# Fitting a nanobody to an ArsR family regulator

How can a binder grip a largely helical surface where charged side chains surround a few oily ones? That is the problem posed by this site on an ArsR family transcriptional regulator from Verrucomicrobiota. All structures and binding outcomes here are computed predictions, not laboratory measurements.

Target: MTTAKIDLFTDKQVELSRFARSLSHPARIAIVGLLQESEKMSCSEIVEALPLAQATVSQHLKALRESGLVSGESCGTQVCYSLVPDQIRDFCSEFRKMLGQ

Starting nanobody: QVQLVETGGGLVQPGGSLKLSCAASGSTRYIFRMGWYRQAPGKQRELVATMRAEVIIDSEDSVKGRFTISRDNAKNTVYLQMNSLKPEDTAVYYCNASLSPFSEEKYWGQGTQVTVSS

This is the structural model for those sequences.
Amino acid sequence: MTTAKIDLFTDKQVELSRFARSLSHPARIAIVGLLQESEKMSCSEIVEALPLAQATVSQHLKALRESGLVSGESCGTQVCYSLVPDQIRDFCSEFRKMLGQ
Amino acid sequence: QVQLVETGGGLVQPGGSLKLSCAASGSTRYIFRMGWYRQAPGKQRELVATMRAEVIIDSEDSVKGRFTISRDNAKNTVYLQMNSLKPEDTAVYYCNASLSPFSEEKYWGQGTQVTVSS
């Protein structure tokens, strides 16, 4: 929807697809699990908890932020990341409706 | 309910710059989409730039390279930095927000006037 123009799909279909894509990597699932347990974490704290390079973690965080599943905000001189419960709830509700009305 | 308040409009000479701000308040903690629309006299409201979560989603070609949208999540505030302003940019600029990609409900500010004199 952003730069590629394919208006053959509804906004809900596009947004569901983007949200699902953000979770289509096991590293991103692991990051979500960490953030669920630890309300918020900096990139360096996430790197410390996972066997991944900092550049790789940063890439995954960017993907999660782009879907709205994860948000970043200032915490001192760093950026801290946290889950966005309202967006997660809305996604789960819409995804469930699509599959099993 | 979300209330949106725009500030930063005004009169500026061609080639000048302005920075618009839109602060959101109310019962929501996170606002999924925030953006800017504008309406010139006698014209329909049109998209200027919109930001989904923390990513720029869309902006009108005529403003690309001149206008920059950004967001401060901690303040629930979206900004529009407008550079190299032209008389054609004269309009009322409206802030827009939606809480969810799956809801049709959208919130609008009252607008702020931008006038580029020539």

Numbering runs sequentially along each chain, without an antibody scheme. Each candidate is compared with the parent sequence, the best design so far.

## F32Y+P101R+F102H

Problem: Would F32Y+P101R+F102H tighten or loosen the grip on the target?

Solution: Loosen it, the prediction says, so the parent sequence stays. All three original residues touch target Glu15, and CDR3's Phe102 also reaches target Leu16 and Phe91. The candidate cannot be placed reliably, leaving the cause uncertain.

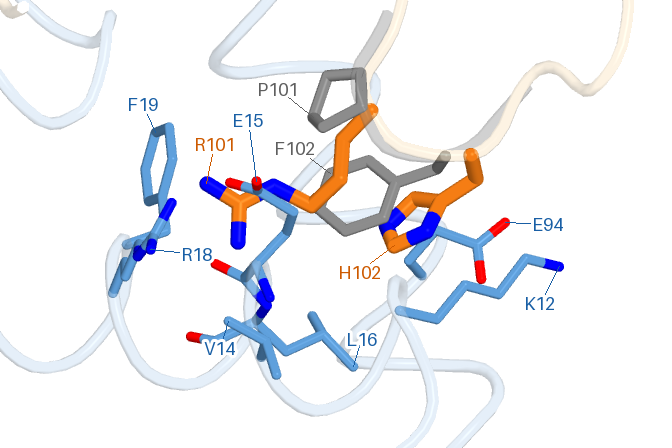
F102H and P101R overlaid on the parent's pose near target Glu15, Leu16 and Phe19, with old side chains gray, new ones orange and target residues blue. In every panel, a dashed line is a polar contact in that particular model; the text goes by what most predictions agree on, which may be fewer bonds.

## L99F

Problem: Could you tell me whether L99F is likely to hurt the interaction?

Solution: No, it is predicted to help greatly, and it enters the parent sequence. Either residue at this CDR3 position hydrogen-bonds to target Gln87 through its backbone, so the contacts do not explain the gain.

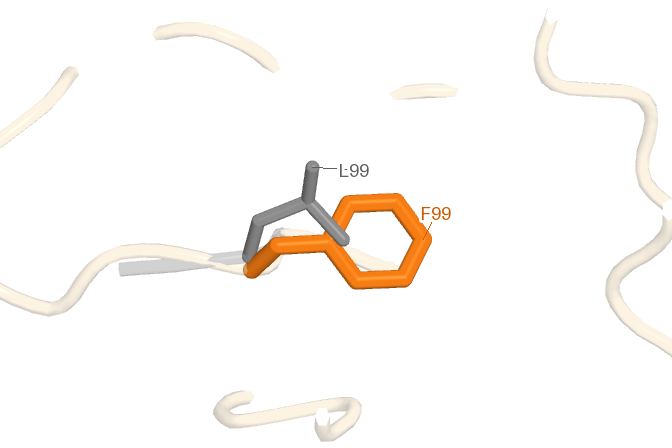
L99F, with no target residue near enough to draw.

## E104D

Problem: Would E104D hurt how this binder sticks?

Solution: No, little effect is expected, and it is not kept. Neither acid at this CDR3 position steadily touches the target.

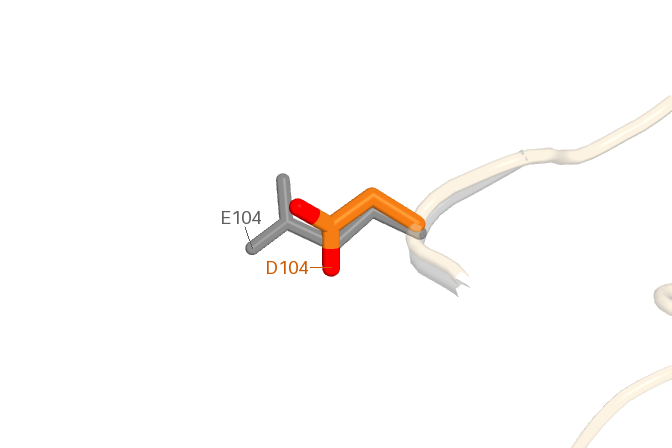
E104D, with no target residue near enough to draw.

## R29H+F32L+F102K

Problem: Would the R29H+F32L+F102K candidate hurt the binder's grip?

Solution: Yes, predicted binding weakens sharply, and it is dropped. In the parent sequence, Arg29 pairs with target Asp86, while Phe32 and Phe102 meet target Phe19. Lysine plausibly suits that oily patch poorly, but no dependable pose emerges and no mutation is isolated.

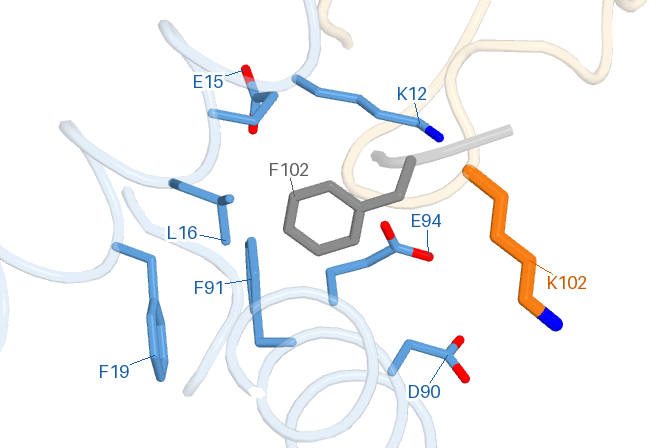
F102K with target Leu16, Phe19 and Phe91.

## F32Y

Problem: Suppose F32Y were introduced. What would happen to binding?

Solution: It is predicted to improve, and the mutation is kept. The CDR1 ring still lies against target Glu15 and Gln87, leaves Phe19, and adds a hydrogen bond to Glu15. Binder Tyr30 gains contacts with target Gly68 and Asp86. These gains apparently outweigh binder Arg52 losing its links to target Glu15 and Glu66.

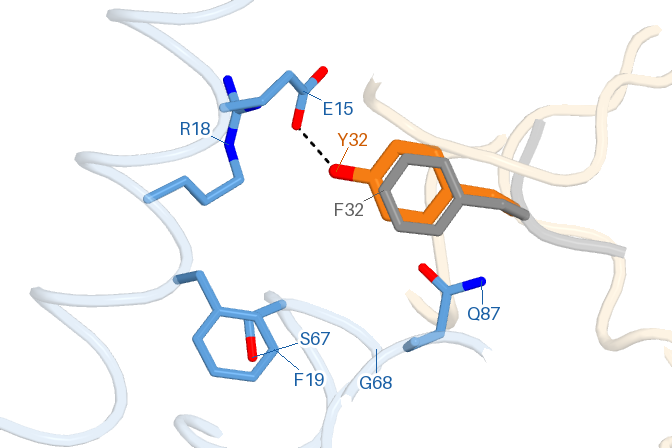
F32Y with target Glu15, Phe19 and Gln87.

## P101A

Problem: Would P101A tighten or loosen the grip?

Solution: Neither, by prediction, so proline stays. Alanine in CDR3 keeps the contact with target Glu15 and adds Phe19, while binder Tyr30 loses its backbone bond to target Asp86.

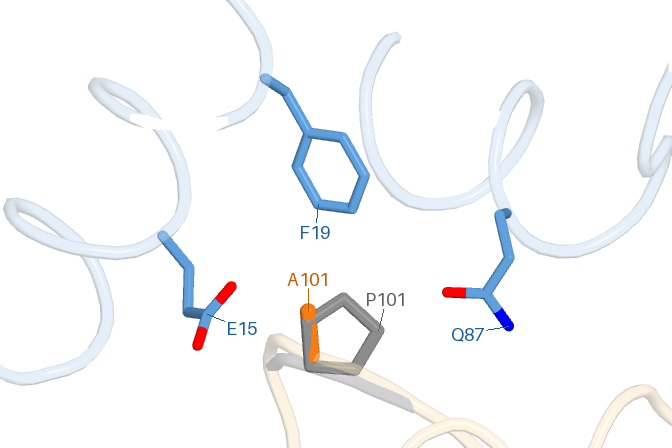
P101A with target Glu15, Phe19 and Gln87.

## F99L+P101A+K106Q

Problem: Could you say whether F99L+P101A+K106Q is likely to hurt the interaction?

Solution: Yes, it is expected to, and it is set aside. Leu99 only grazes target Gln87, whose hydrogen bond passes to the binder's Ala101 backbone. Position 106 makes no lasting contact either way. Given the earlier single mutations, losing Phe99 is the likeliest cause.

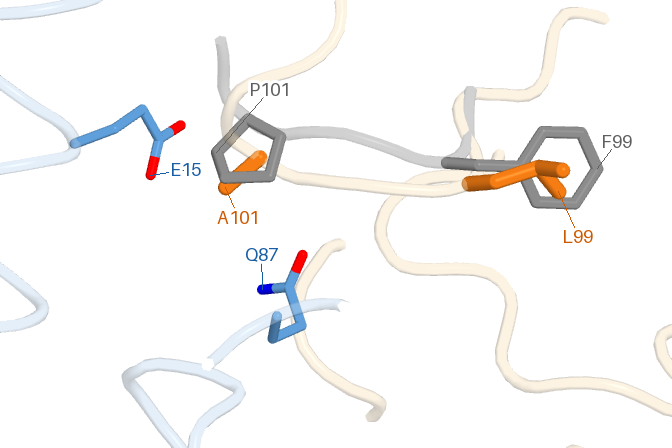
P101A and F99L with target Glu15 and Gln87.

## I31L+Y32L+P101A

Problem: Would I31L+Y32L+P101A hurt how the binder sticks?

Solution: No real effect is predicted, so the parent sequence stands. Leu32 touches target Gln87 but gives up Glu15, which regains its salt bridge with binder Arg52, perhaps in compensation. Ala101 adds target Phe19, and position 31 has no steady partner.

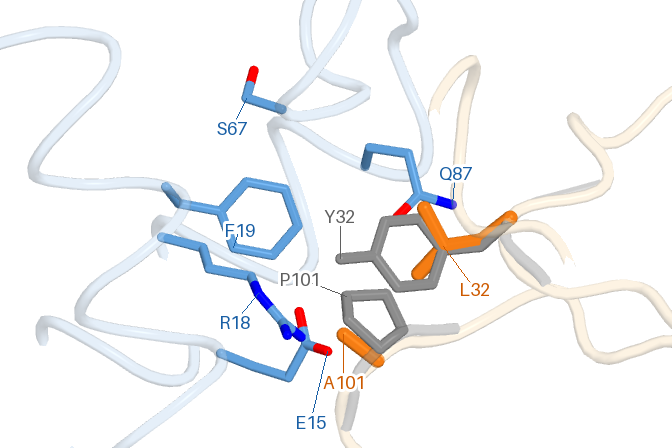
Y32L and P101A with target Glu15, Phe19 and Gln87.

## R29N+V55Y+F102Y

Problem: Would the R29N+V55Y+F102Y candidate hurt the grip?

Solution: Yes, modelled binding is far weaker, and it is discarded. Position 29 still brushes target Asp86. In CDR2, Tyr55 reaches beyond target Glu66 to Lys62 and Arg65, while Tyr102 loses target Lys12. The binder shifts, perhaps to accommodate the added bulk.

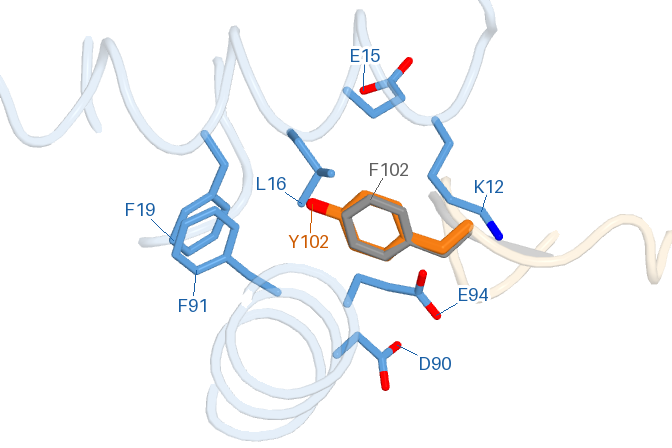
F102Y with target Lys12, Leu16 and Phe91.

## T28Y+Y32K+F99R

Problem: Suppose T28Y+Y32K+F99R were introduced. How would binding respond?

Solution: It is predicted to weaken greatly, so nothing is kept. Thr28 has no steady contact to lose, but Tyr32 and Phe99 both engage target Gln87. Replacing two helpful rings with positive charges may be responsible, though the new pose is too uncertain to tell.

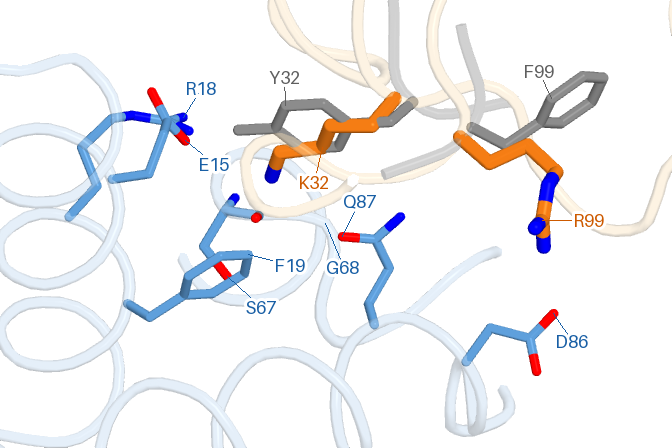
Y32K and F99R with target Glu15, Arg18 and Gln87.

## T28S+Y32I+S100R

Problem: Would T28S+Y32I+S100R tighten or loosen the grip?

Solution: Loosen it severely, by prediction, and the parent sequence remains. The side chains that hydrogen-bond to target Glu15 and Asp90, Tyr32 and Ser100, are both replaced. Arginine may be too large for serine's place, but no reliable pose confirms this.

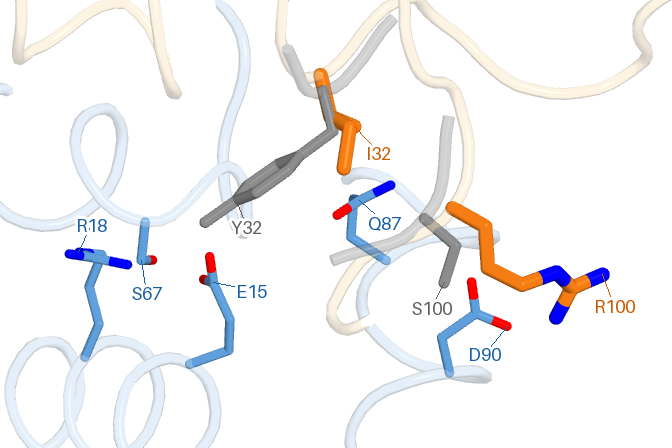
Y32I and S100R overlaid on the parent's pose near target Glu15, Gln87 and Asp90.

## Y32L

Problem: Could you tell me whether Y32L alone is likely to hurt the interaction?

Solution: Yes, it is predicted to, so tyrosine stays. Leucine keeps target Gln87 but loses both packing and hydrogen bonding with Glu15. Binder Arg52 engages target Glu15 and the backbone of Glu66 and Ser67, apparently without repaying that loss.

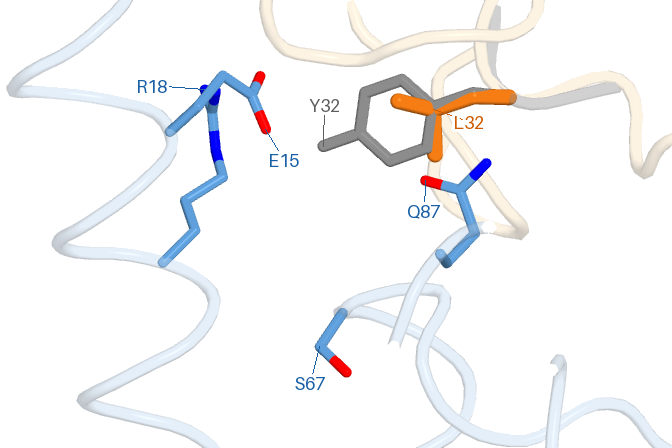
Y32L with target Glu15, Ser67 and Gln87.

## Y32L+M34V+P101A

Problem: Would Y32L+M34V+P101A hurt how the binder sticks?

Solution: No, it is predicted to help, and it becomes the parent sequence. Again Leu32 yields target Glu15 to binder Arg52, and Ala101 reaches target Phe19. Unlike in I31L+Y32L+P101A, binder Tyr30 keeps its contacts. Neither methionine nor valine at CDR1 position 34 steadily touches the target, so any contribution is probably indirect, perhaps through loop shape.

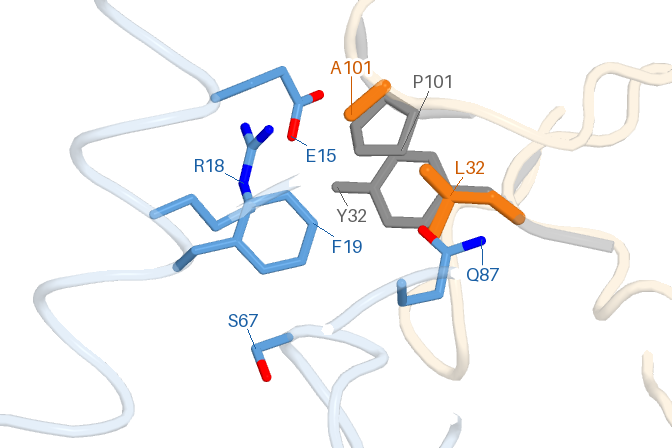
Y32L and P101A with target Glu15, Phe19 and Ser67.

## L32Q+R52Q+F102L

Problem: Would the L32Q+R52Q+F102L candidate hurt the grip?

Solution: Yes, computed binding falls steeply, and it is dropped. Gln32 adds hydrogen bonds to target Gly68 and Gln87, and Leu102 keeps the ring's neighbors. However, Gln52 offers only a hydrogen bond to target Glu15 in place of arginine's salt bridge and backbone bonds, and Phe99 releases target Gln87. Those losses may matter, but no mutation is isolated.

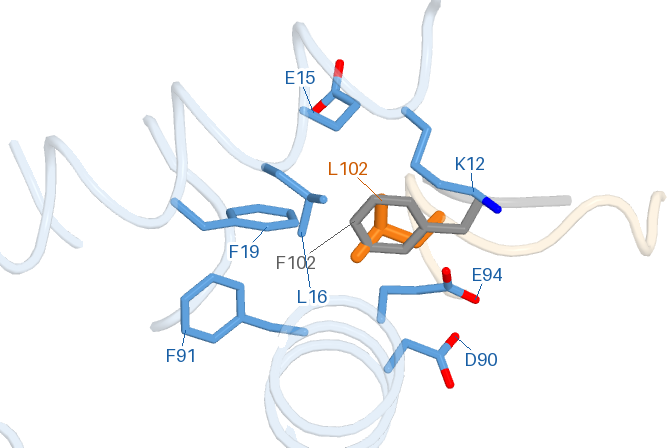
F102L with target Leu16, Phe19 and Phe91.

## R29G+R33Y+E104D

Problem: Suppose R29G+R33Y+E104D were introduced. What would happen to binding?

Solution: Little change is predicted, and the parent sequence holds. Tyr33 replaces the salt bridge to target Glu15 with a hydrogen bond and packing, seemingly a fair trade. Position 29 still only skims target Asp86, and position 104 stays unengaged.

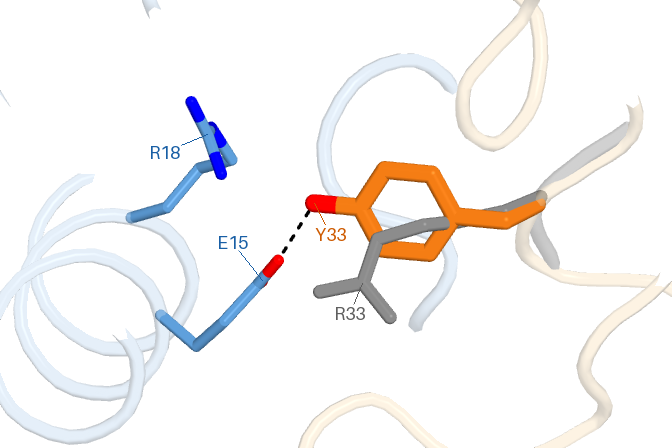
R33Y with target Glu15 and Arg18.

## L32R

Problem: Would L32R tighten or loosen the grip?

Solution: Loosen it, by prediction, so leucine stays. Arg32 keeps target Gln87 and adds Phe19, Ser67 and a salt bridge to Glu15, while binder Arg52 loses its bridge and backbone bonds. Tyr32 also displaces Arg52 yet fares well, so crowded positive charge may be the added cost.

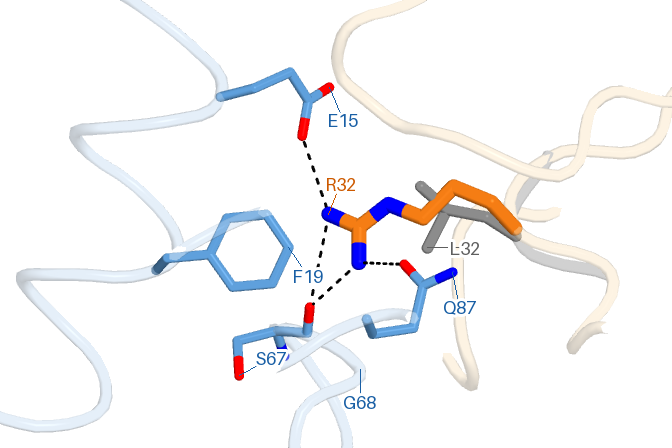
L32R with target Glu15, Phe19, Ser67 and Gln87.

## Y30E

Problem: Could you say whether Y30E is likely to hurt the interaction?

Solution: Yes, weaker binding is expected, and it is not kept. Tyr30 in CDR1 rests on target Val84 and Gln87, which glutamate scarcely reaches. The lost packing seems to outweigh a new salt bridge from binder Arg29 to target Asp90.

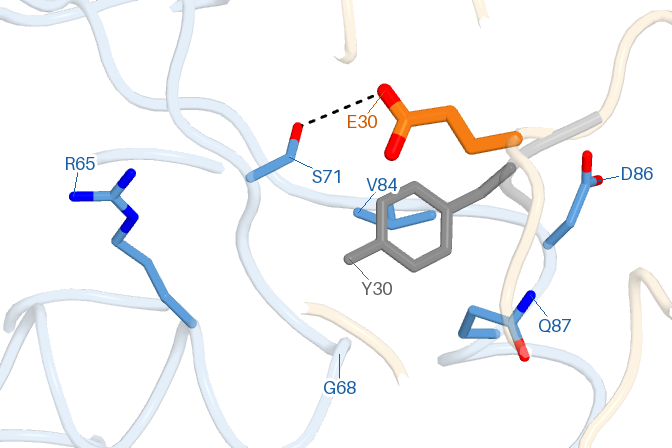
Y30E with target Ser71, Val84 and Gln87.

## What this target wants

The best design carries F32L+M34V+L99F+P101A relative to the start and is predicted to bind far better, with a confidently modelled interface.

Final nanobody: QVQLVETGGGLVQPGGSLKLSCAASGSTRYILRVGWYRQAPGKQRELVATMRAEVIIDSEDSVKGRFTISRDNAKNTVYLQMNSLKPEDTAVYYCNASFSAFSEEKYWGQGTQVTVSS

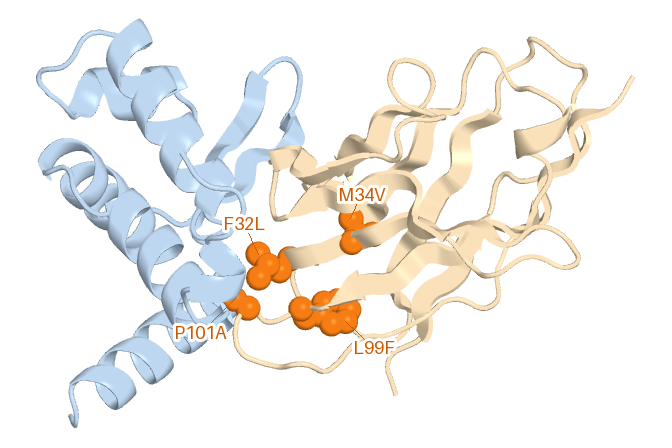
The final complex, with the target pale blue, the binder pale orange and mutated side chains as orange spheres.

The predictions favor aromatic packing bordered by polar partners. Binder Tyr30 covers target Val84, and Phe102 sits among target Leu16, Phe19 and Phe91. Every candidate replacing Phe102 fares worse, though always with other mutations present. Phenylalanine is strongly preferred over leucine at position 99, for reasons the contacts leave open.

Around these rings, binder Arg52 and Arg33 pair with target Glu15, Glu54 with target Arg65, and Ser100 with target Asp90. Tyrosine also appears acceptable at position 33. Position 32 depends on context: tyrosine leads as a lone change, but leucine together with Val34 and Ala101 does better.

The predictions discourage positive charge at position 32, an acid at 30 and, less certainly, basic residues across 99 to 102. An extra salt bridge is no assurance of gain when it costs existing packing or takes a neighbor's partner.